Student: What surface does this antibody Fv cover on its target, the CRP-like cAMP-binding protein from Gammaproteobacteria?

Tutor: It lies across helices and neighboring strands, where hydrophobic side chains are bordered by charged and polar ones. All structures and binding outcomes here are computed, and none has been measured.

Student: The target sequence is: MTQRTLSDGEALFRIQEASNELYQVVSGKIKCNIYSQDGTEVVIGTLLSGETFGEQGLIDELPRATNTYSVGDSVVNVLSKRHFFRLNHKHPEINTQLLIMFSHRMRVAFEVNTDNLTLPLHQRLARCIYRIVLNQSSKMAQNNELEITISHADLARMVGVSRQSVSKELKQMEREKLICIQYGKIVINNMDALSKAYHDAN

The starting design is: VH: DVKLQESGGGSVKLGGSLKLSCVVSGFDDDVYLTSWVRQTPEKRLELVAVIDDSGNTKYYPDNVKGRFTISRDNAENTLYLQMSSLKSEDTALYYCARRLIFLFYMPYWGQGTSVTVSS VL: DIQLTQSPASLAVSLGQRATISCRASQSLNHSPRIYLHWYQHKPGQPPKLLIKYVSTLQSGVPARFSGSGSGTDFTLNIHPVEEEDTATYYCQHSEYMPATFGGGTKLEIK

The predicted pose of the binder on its target:
């Protein structure tokens, strides 16, 4: 593995580029997004220290499905396509783990699509925050805090509404004692209540 | 097959320091997380440090953070655990253990090296 | 941190009988695409040995008399039929969150 340093706003790869490598975040934050024809940004997700990404196009041999950009300064480890396939061939169980991971991502995608079609903003936002908290429990990262580092603007881009609408809903969630809003982050005060809000929408 | 051999254990007084080594044999191109795991006299197993193959991602639980440092020398295929400010609760049998980065269990363990901290 | 509580702390079982070891997690382990709970066997003078991964999947080379089950907070290791070489301490372990933690261990003795 090699390392690559990224400056704020620097792209790691863009949609439609050839898929030749996968990456792991060492430090900083990586944002995954897509731009619509009118230039509207949709944030697919963010990646923190220890998280791995970019493997999809290595597996299916298709171009990059999203753009990726550094938020602030970031460092990533780089694993070549050739090295990834050698690992995968030597350890067939990696294929099983990847299939399970992709099956889970597909289920999440179904949930998000259903949320967007059926739920009011309050519930969509609560479920979005819940998914971010679960995802931050990376098995490789030293992060065991019940908090997320994400801007209100990026949350808005994830749920498809204005930043002002997200800020209003977050204040309501704070009044309900589900969260505590801090500069640049959201602290989870009541994980059980947040989990219940997530499961009750089904 | 990957083999792990720990060394550097011994007796040391309270507040002392000790450096453990883990030599990895059986070259391969796999990507690992490598851990130090200790077994206390009460037979409890505890994770005490983790490092990835790049050496850039490290983890320490709170009870050893600031006192233990994990490092690696890839030229010598060796990992190290530098222990300082040793306490009686650090008395244990120390294992080196590995897992593949994509798989979440630890199939590879060394034989262990014993550390005794005495007053 | 997720705490794992094993019971019993020790048990003695006759040859050919069933041994059952429980592992309880302080919070549910159903948050990931699969459950990251594993079982290890530790015999004195040997390194720990992986028996079961992801709750119920046998590691290569492990006899079929070992089995695992469970979900949520409650997990079980079964050994049936128990053989003499099964004298060991057994540990559950999660890798759901950092730090990965182990259960307190269950010592199995053959009568």
């Amino acid at each position: 593995m090699t390392q690559r340093t990224l400056s704020d706003g620097e792209a790691l790869f863009r949609i439609q580029e050839a898929s030749n490598e996968l990456y792991q975040v060492v430090s900083g934050k990586i944002k995954c997004n897509i731009y619509s024809q009118d230039g509207t940004e949709v944030v697919i997700g963010t990646l923190l220290s220890g998280e791995t990404f970019g493997e999809q196009g290595l597996i299916d041999e298709l171009p990059r499905a999203t753009n990726t950009y550094s938020v602030g300064d970031s460092v990533v480890n780089v694993l070549s396509k050739r090295h990834f396939f050698r690992l995968n061939h030597k350890h067939p169980e990696i294929n099983t783990q990847l299939l399970i991971m992709f099956s889970h991502r597909m289920r999440v995608a179904f949930e998000v699509n259903t949320d967007n079609l059926t739920l009011p903003l309050h519930q969509r936002l609560a479920r979005c925050i819940y998914r971010i908290v679960l995802n931050q429990s990376s098995k490789m990262a030293q992060n065991n805090e019940l908090e997320i580092t994400i801007s209100h603007a990026d949350l808005a881009r994830m749920v498809g509404v204005s930043r002002q609408s997200v800020s209003k809903e977050l204040k309501q969630m704070e009044r309900e004692k589900l969260i505590c809003i801090q500069y640049g982050k959201i602290v989870i005060n009541n994980m059980d209540a947040l989990s219940k809000a997530y499961h009750d929408a089904n | 097959d990957v083999k792990l051999q720990e060394s550097g254990g011994g007796s040391v007084k309270l507040g002392g320091s000790l450096k453990l080594s883990c030599v990895v044999s059986g070259f391969d191109d796999d990507v690992y997380l490598t851990s130090w795991v200790r077994q206390t006299p009460e037979k409890r197993l505890e994770l005490v440090a983790v490092i990835d193959d790049s050496g850039n991602t490290k983890y320490y639980p709170d009870n050893v953070k600031g006192r233990f440092t994990i490092s690696r020398d890839n030229a010598e295929n060796t990992l190290y655990l530098q222990m300082s400010s040793l306490k009686s609760e650090d008395t244990a049998l120390y294992y080196c253990a590995r897992r593949l980065i994509f798989l979440f269990y630890m199939p590879y363990w060394g034989q262990g090296t014993s550390v005794t901290v005495s007053s | 941190d997720i705490q794992l509580t094993q019971s019993p702390a020790s048990l003695a079982v006759s040859l050919g009988q069933r041994a059952t070891i429980s592992c309880r997690a302080s919070q549910s382990l159903n948050h990931s695409p699969r459950i990251y709970l594993h079982w290890y066997q530790h015999k004195p003078g040997q390194p720990p040995k992986l028996l079961i991964k992801y709750v119920s999947t046998l590691q290569s080379g492990v006899p079929a008399r070992f089995s695992g089950s469970g979900s949520g907070t409650d997990f079980t290791l079964n050994i049936h039929p128990v053989e003499e070489e099964d004298t060991a301490t057994y540990y559950c372990q999660h890798s759901e969150y950092m730090p990965a933690t182990f259960g307190g261990g269950t010592k199995l003795e053959i009568k």

Numbering runs sequentially along each chain, without an antibody scheme. What does heavy L103Y do in the first round?

Tutor: Heavy Leu103, in CDR-H3, rests against target Glu93 and Ile94. The change is predicted to be severely damaging, so the starting design remains the baseline. No reliable binding arrangement emerges, perhaps because the larger, more polar tyrosine fits poorly against this helix.

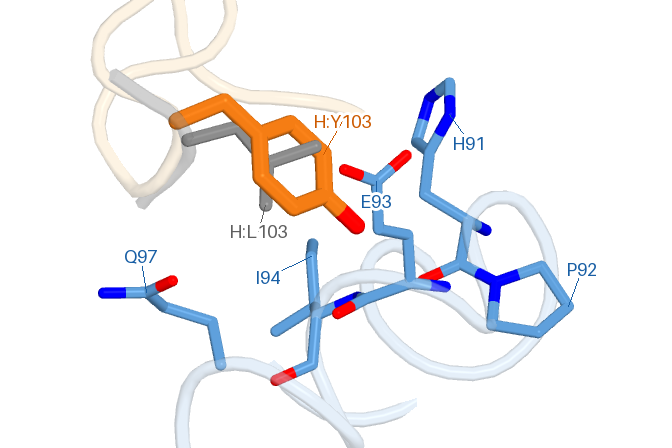
Heavy L103Y is overlaid on the earlier pose near target His91, Glu93 and Ile94, with the old side chain gray, the new one orange and target residues blue. These views use one predicted model apiece and draw its polar contacts as dashes; the description keeps to bonds found in a majority of the models.

Student: What about light H31F, in CDR-L1?

Tutor: Light His31 only grazes target Leu134. The change is predicted to be neutral and is not kept. Phenylalanine lies against target Asn135 and Ser138, polar partners that probably offer a hydrophobic ring little.

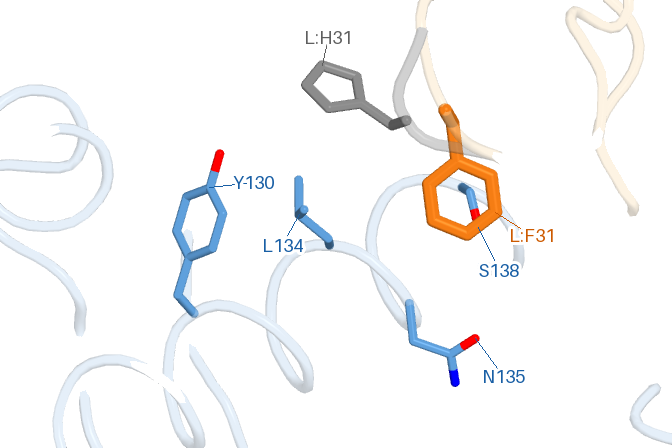
Light H31F is shown with target Tyr130, Leu134, Asn135 and Ser138.

Student: And heavy V31A, in CDR-H1?

Tutor: Heavy Val31 contacts target Met1 and Leu87. The modelled interface improves greatly, and this becomes the baseline. Alanine keeps the Leu87 contact while its neighbors rearrange. Heavy Asp29 reaches target Leu87 but loses a backbone hydrogen bond to target His83. Heavy Asp30 stops packing against target Leu87 and Lys90 and meets target Met1, hydrogen bonding to its backbone. The smaller side chain may let the loop settle more comfortably.

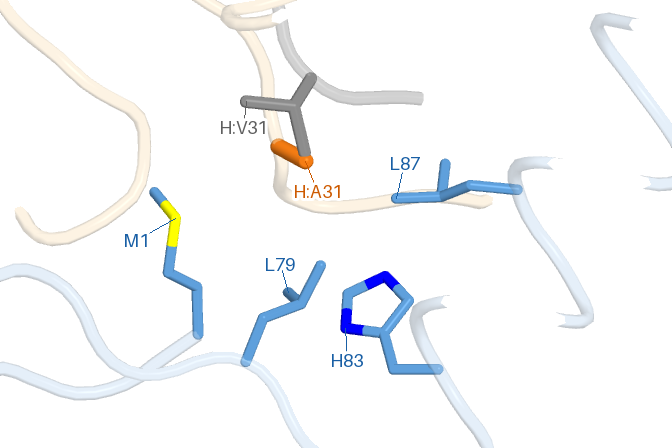
Heavy V31A is shown with target Met1, Leu79, His83 and Leu87.

Student: How does heavy F104I, in CDR-H3, fare?

Tutor: In this baseline, heavy Phe104 just brushes target Gly50 and Gln97. The variant scores far below it and is dropped. Isoleucine makes no lasting contact, and although light Tyr54 now leans on target Gln97, heavy Leu103 leaves target Ile94 and heavy Tyr105 loses its hydrogen bond to target Glu93. The phenylalanine may support the loop's shape.

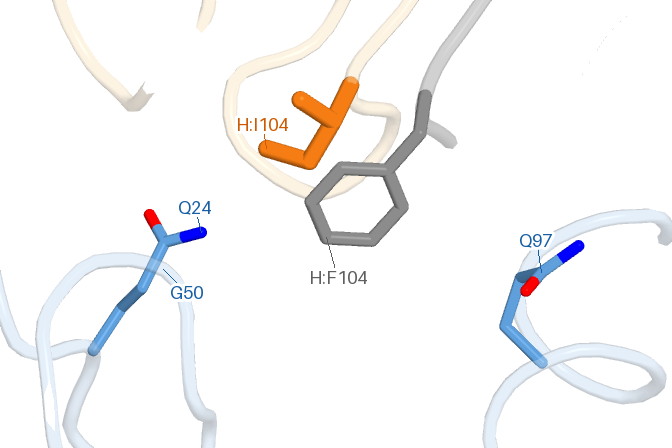
Heavy F104I is shown with target Gln24, Gly50 and Gln97.

Student: What happens with heavy D28F, light E96T and light M98F together?

Tutor: Heavy Asp28, in CDR-H1, forms a salt bridge with target Lys90. In CDR-L3, light Glu96 skims target Ser138 and Lys139, and light Met98 skims target Met140 and Ala141. The set is predicted to be deleterious and is discarded. Heavy Phe28 has no stable partner, light Thr96 grazes target Ser49 and Ser137, and light Phe98 grazes target Val26 and Ser49. Losing the salt bridge plausibly contributes, but this round cannot separate the changes.

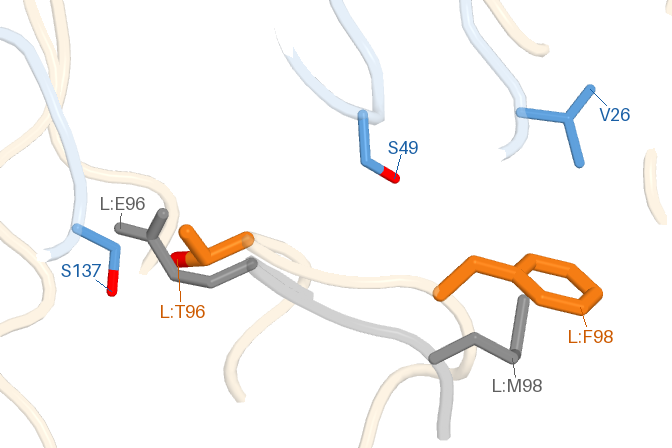
Light E96T and M98F are shown near target Val26, Ser49 and Ser137, with the old binder overlaid on the new pose.

Student: And heavy S54T, heavy I101L and light Y54R?

Tutor: Heavy Ser54, in CDR-H2, brushes target Met1, and light Tyr54, in CDR-L2, brushes target Glu93 and Gln97. Heavy Ile101, in CDR-H3, holds target Gln24 through packing and a backbone hydrogen bond. The combination is expected to reduce affinity sharply, and the baseline stands. The variant cannot be placed with confidence, so no contacts explain the loss.

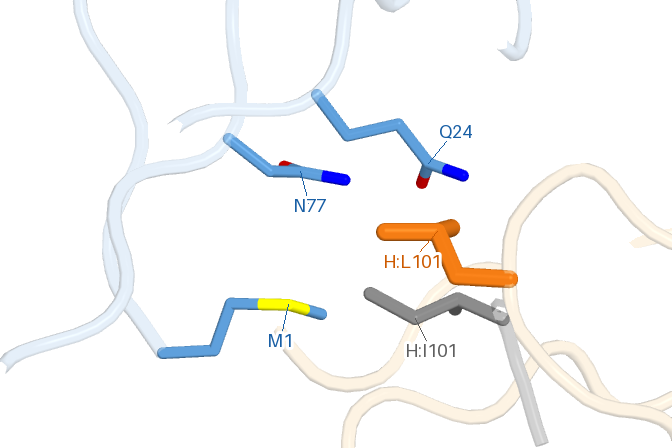
Heavy I101L is overlaid on the earlier pose near target Met1, Gln24 and Asn77.

Student: What about heavy D52N, light P33Y and light Y97F?

Tutor: Heavy Asp52, in CDR-H2, grazes target Asn77. Light Pro33, in CDR-L1, sits on target Ile100 and His104, while light Tyr97, in CDR-L3, lies along target Ser137 to Lys139 and Ala141. The set is predicted to be beneficial, and all three changes enter the baseline. Light Tyr33 adds target Met101 to the proline's contacts, light Phe97 now rests on target Gln24, Val26 and Gly50, and heavy Asn52 brushes target Gln3. Tyrosine may cover the helix more fully, and phenylalanine may suit the strand surface, though neither is tested alone.

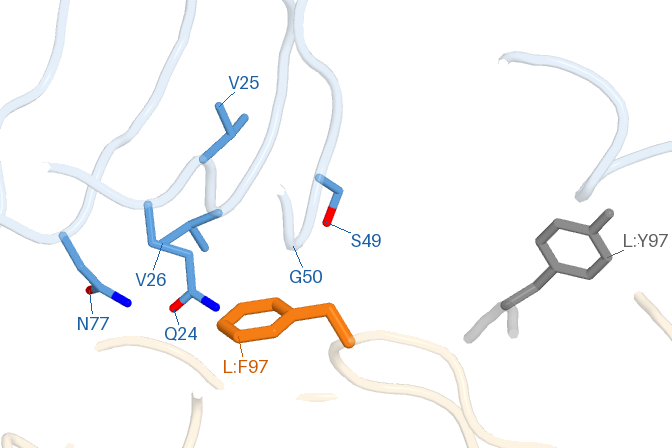
Light Y97F is shown near target Gln24, Val26 and Gly50, with the old binder overlaid on the new pose.

Student: How do heavy D30I, heavy N56Q and light E96H compare?

Tutor: Heavy Asp30 hydrogen bonds to the backbone of target Met1, heavy Asn56 in CDR-H2 hydrogen bonds to and rests against target Gln3, and light Glu96 skims target Ser138. The modelled interface deteriorates, so none is kept. Heavy Ile30 meets target His83, but heavy Gln56 only grazes target Thr2 and Gln3, and light His96 grazes target Ser137. Both hydrogen bonds disappear, along with heavy Asp28's salt bridge, which together may explain the decline.

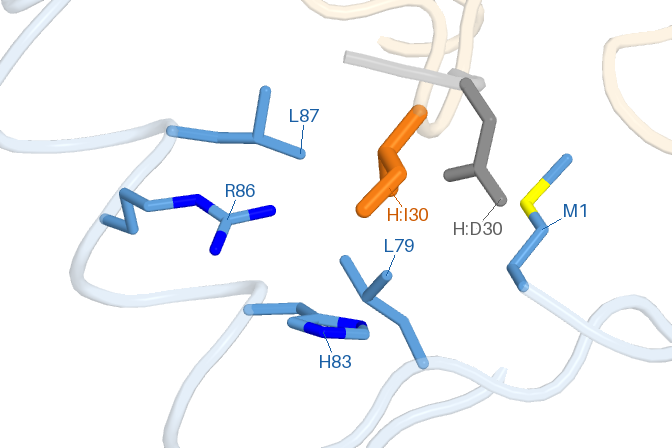
Heavy D30I is shown with target Met1, His83, Arg86 and Leu87.

Student: What does light Y54K do alone?

Tutor: Light Tyr54 has only glancing contact with target Glu93 and Gln97. Lysine is predicted to be strongly deleterious, and tyrosine stays. The lysine lies against target Gln97 and light Ser32 gains hydrogen bonds, but heavy Phe102 loses target Leu87 and heavy Leu103 loses target Ile94. The tyrosine may help position CDR-H3 indirectly.

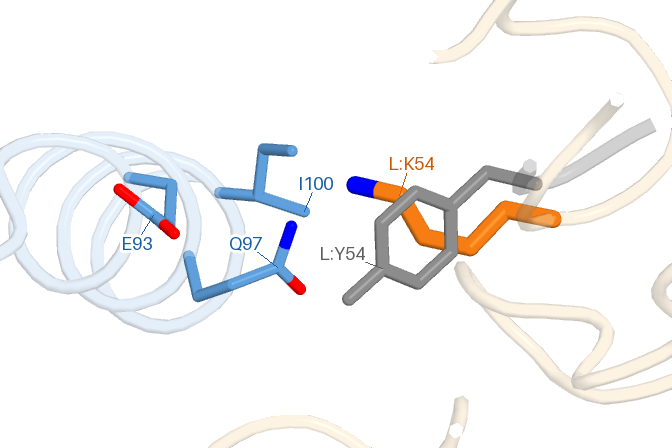
Light Y54K is shown with target Glu93, Gln97 and Ile100.

Student: And N30D, H31K and T57E, all on the light chain?

Tutor: Light His31 now rests on target Ser138, while light Asn30 in CDR-L1 and light Thr57 in CDR-L2 have no consistent partner. The variant scores about level with the baseline, which is retained. Light Lys31 keeps the same contact, light Asp30 brushes target Leu134, and light Glu57 stays unengaged. The new charges form no salt bridge with the target, which may be why they matter little.

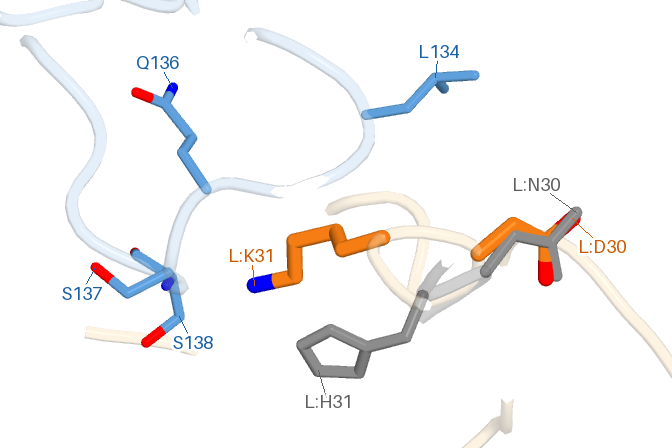
Light H31K and N30D are shown with target Leu134, Gln136, Ser137 and Ser138.

Student: What if heavy N52D restores the original aspartate?

Tutor: Heavy Asn52 just reaches target Gln3. The reversal is predicted to be neutral, so asparagine remains. Aspartate hydrogen bonds to that glutamine without evident benefit. This suggests that the earlier gain comes from light P33Y, light Y97F or both.

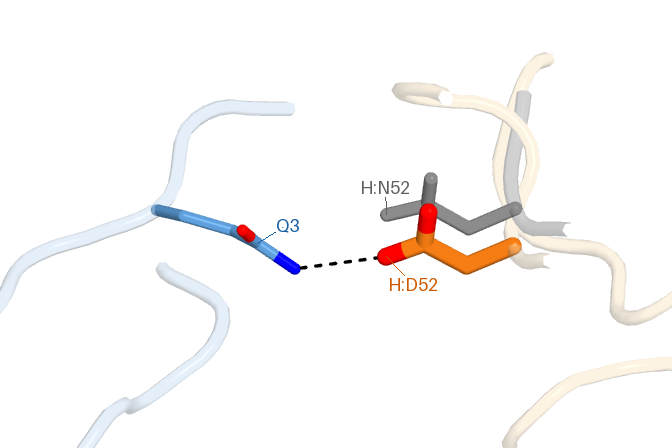
Heavy N52D is shown with target Gln3.

Student: How about heavy D28N, light S32Q and light Y54P?

Tutor: Heavy Asp28 pairs with target Lys90, light Ser32 in CDR-L1 makes a backbone hydrogen bond to target His104, and light Tyr54 skims target Glu93 and Gln97. This variant scores below the baseline and is set aside. Light Gln32 keeps the bond and adds packing against target His104 and Asn135, while light Pro54 grazes target Gln97. However, heavy Asn28 loses the salt bridge and heavy Tyr105 leaves target Glu93, losses that may outweigh the added packing.

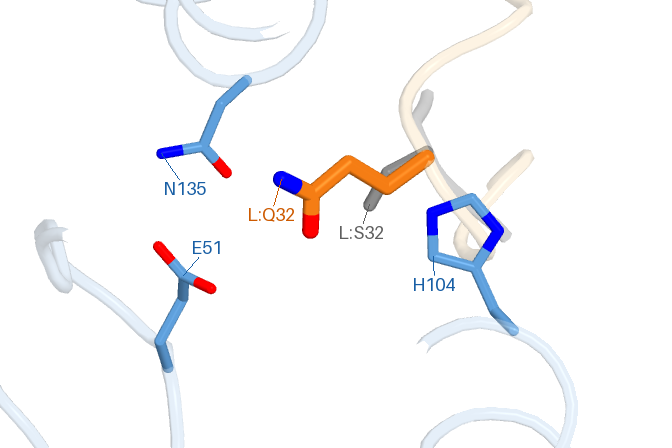
Light S32Q is shown with target Glu51, His104 and Asn135.

Student: What comes of heavy F102Y, heavy F104Q and light Y36R?

Tutor: Heavy Phe102, in CDR-H3, nestles among target Leu22, Leu79, Leu87 and Ile94. Heavy Phe104 brushes target Gly50 and Gln97, and light Tyr36, in CDR-L1, hydrogen bonds to that glutamine. The set is predicted to be highly damaging and is dropped. No dependable pose is found. Burying a hydroxyl among hydrophobic side chains could be costly, but heavy Phe104 is already sensitive to replacement, so the cause is unresolved.

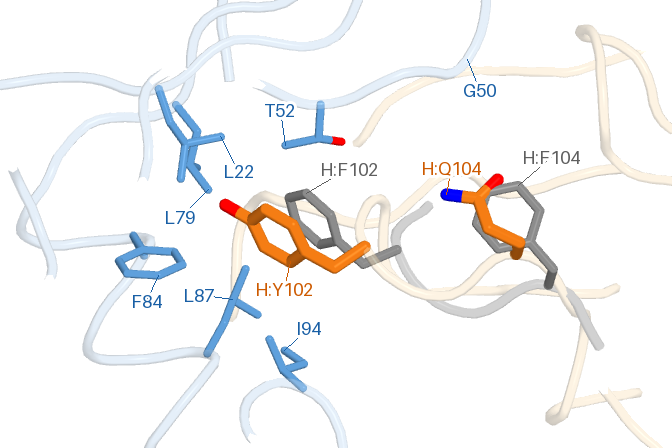
Heavy F102Y and F104Q are shown with target Leu22, Gly50, Leu79, Leu87 and Ile94.

Student: And light Y36Q by itself?

Tutor: It replaces the tyrosine that hydrogen bonds to target Gln97. The change is predicted to be tolerated, with no gain, and the baseline holds. Glutamine makes no lasting contact, and heavy Tyr105 loses its hydrogen bond to target Glu93, so neither bond appears essential.

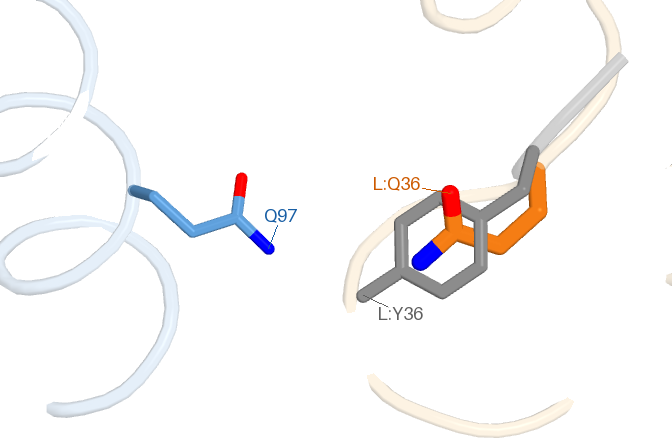
Light Y36Q is shown with target Gln97.

Student: What about light H31L?

Tutor: Light His31 lies against target Ser138. Predicted affinity is essentially unchanged, and histidine stays. Leucine contacts target Ser137 instead. With phenylalanine and lysine also tolerated, this position seems permissive.

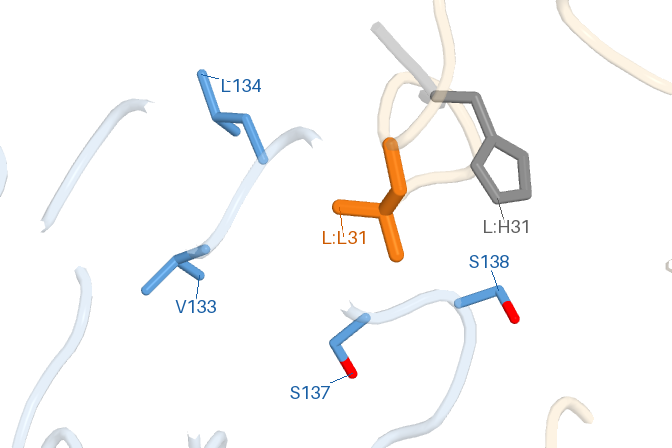
Light H31L is shown with target Val133, Leu134, Ser137 and Ser138.

Student: How do heavy A31F, light Y33W and light K53H fare?

Tutor: Heavy Ala31 touches target Leu87, light Tyr33 covers target Ile100, Met101 and His104, and light Lys53, in the framework, forms a salt bridge with target Glu93. The combination is expected to reduce affinity and is not kept. Heavy Phe31 additionally reaches target Met1, Leu79 and His83, and light Trp33 keeps the tyrosine's partners, but light His53 and heavy Tyr105 both let go of target Glu93. The lost charge pair or crowding in CDR-H1 could be responsible.

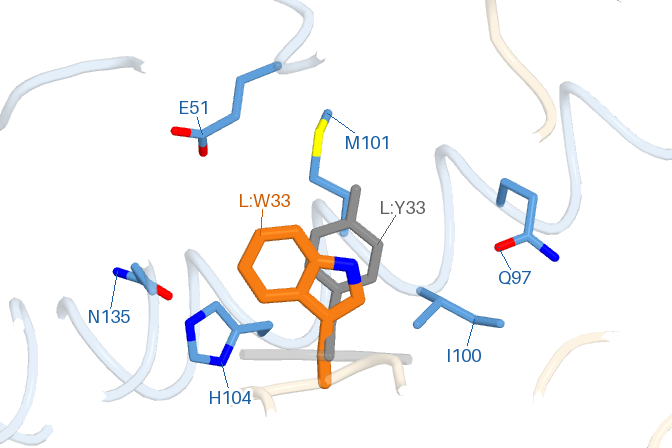
Light Y33W is shown with target Gln97, Ile100, Met101 and His104.

Student: And heavy D28N alone?

Tutor: Heavy Asp28 supplies the salt bridge to target Lys90. The modelled interface deteriorates, so aspartate stays. Asparagine only grazes the lysine, and heavy Phe102 loses target Leu87. Since asparagine is about the size of aspartate, the negative charge is probably what matters, consistent with both earlier rounds that remove it.

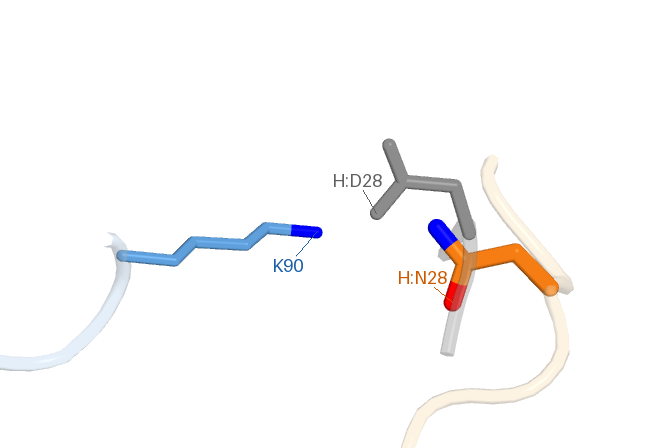
Heavy D28N is shown with target Lys90.

Student: Which design comes out best overall?

Tutor: The one carrying heavy V31A, heavy D52N, light P33Y and light Y97F. It scores far above the start, with a confidently modelled interface.

Its sequence is: VH: DVKLQESGGGSVKLGGSLKLSCVVSGFDDDAYLTSWVRQTPEKRLELVAVINDSGNTKYYPDNVKGRFTISRDNAENTLYLQMSSLKSEDTALYYCARRLIFLFYMPYWGQGTSVTVSS VL: DIQLTQSPASLAVSLGQRATISCRASQSLNHSYRIYLHWYQHKPGQPPKLLIKYVSTLQSGVPARFSGSGSGTDFTLNIHPVEEEDTATYYCQHSEFMPATFGGGTKLEIK

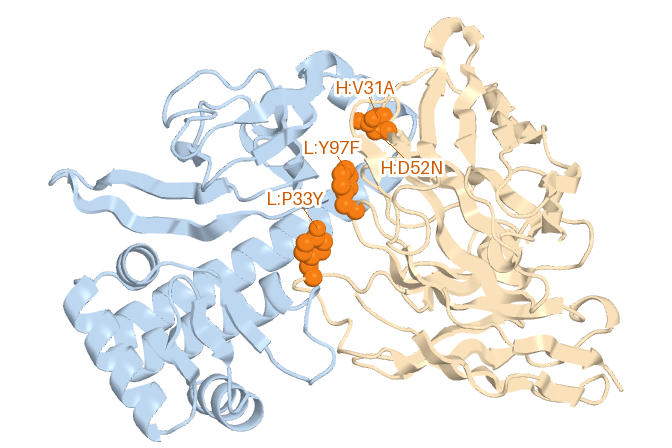
The final complex is shown with the target pale blue, the binder pale orange and side chains that differ from the start as orange spheres.

Student: So what does this target want from a binder?

Tutor: The predictions favor a hydrophobic CDR-H3, with heavy Phe102 among target Leu22, Leu79, Leu87 and Ile94, heavy Leu103 against target Glu93 and Ile94, and heavy Ile101 on target Gln24. Beside it, they favor a small residue at heavy 31 and a negative charge at heavy 28, facing target Lys90. Evidence from combined changes also supports tyrosine at light 33, phenylalanine at light 97, lysine at light 53 opposite target Glu93, and hydrogen bonding residues at heavy 30 and 56.

Light 31 accepts varied side chains, and heavy 52 takes aspartate or asparagine. The predictions argue against tyrosine at heavy 103, against neutralizing heavy Asp28, and against giving up the rings of heavy Phe104 or light Tyr54, which seem to matter even though they scarcely touch the target.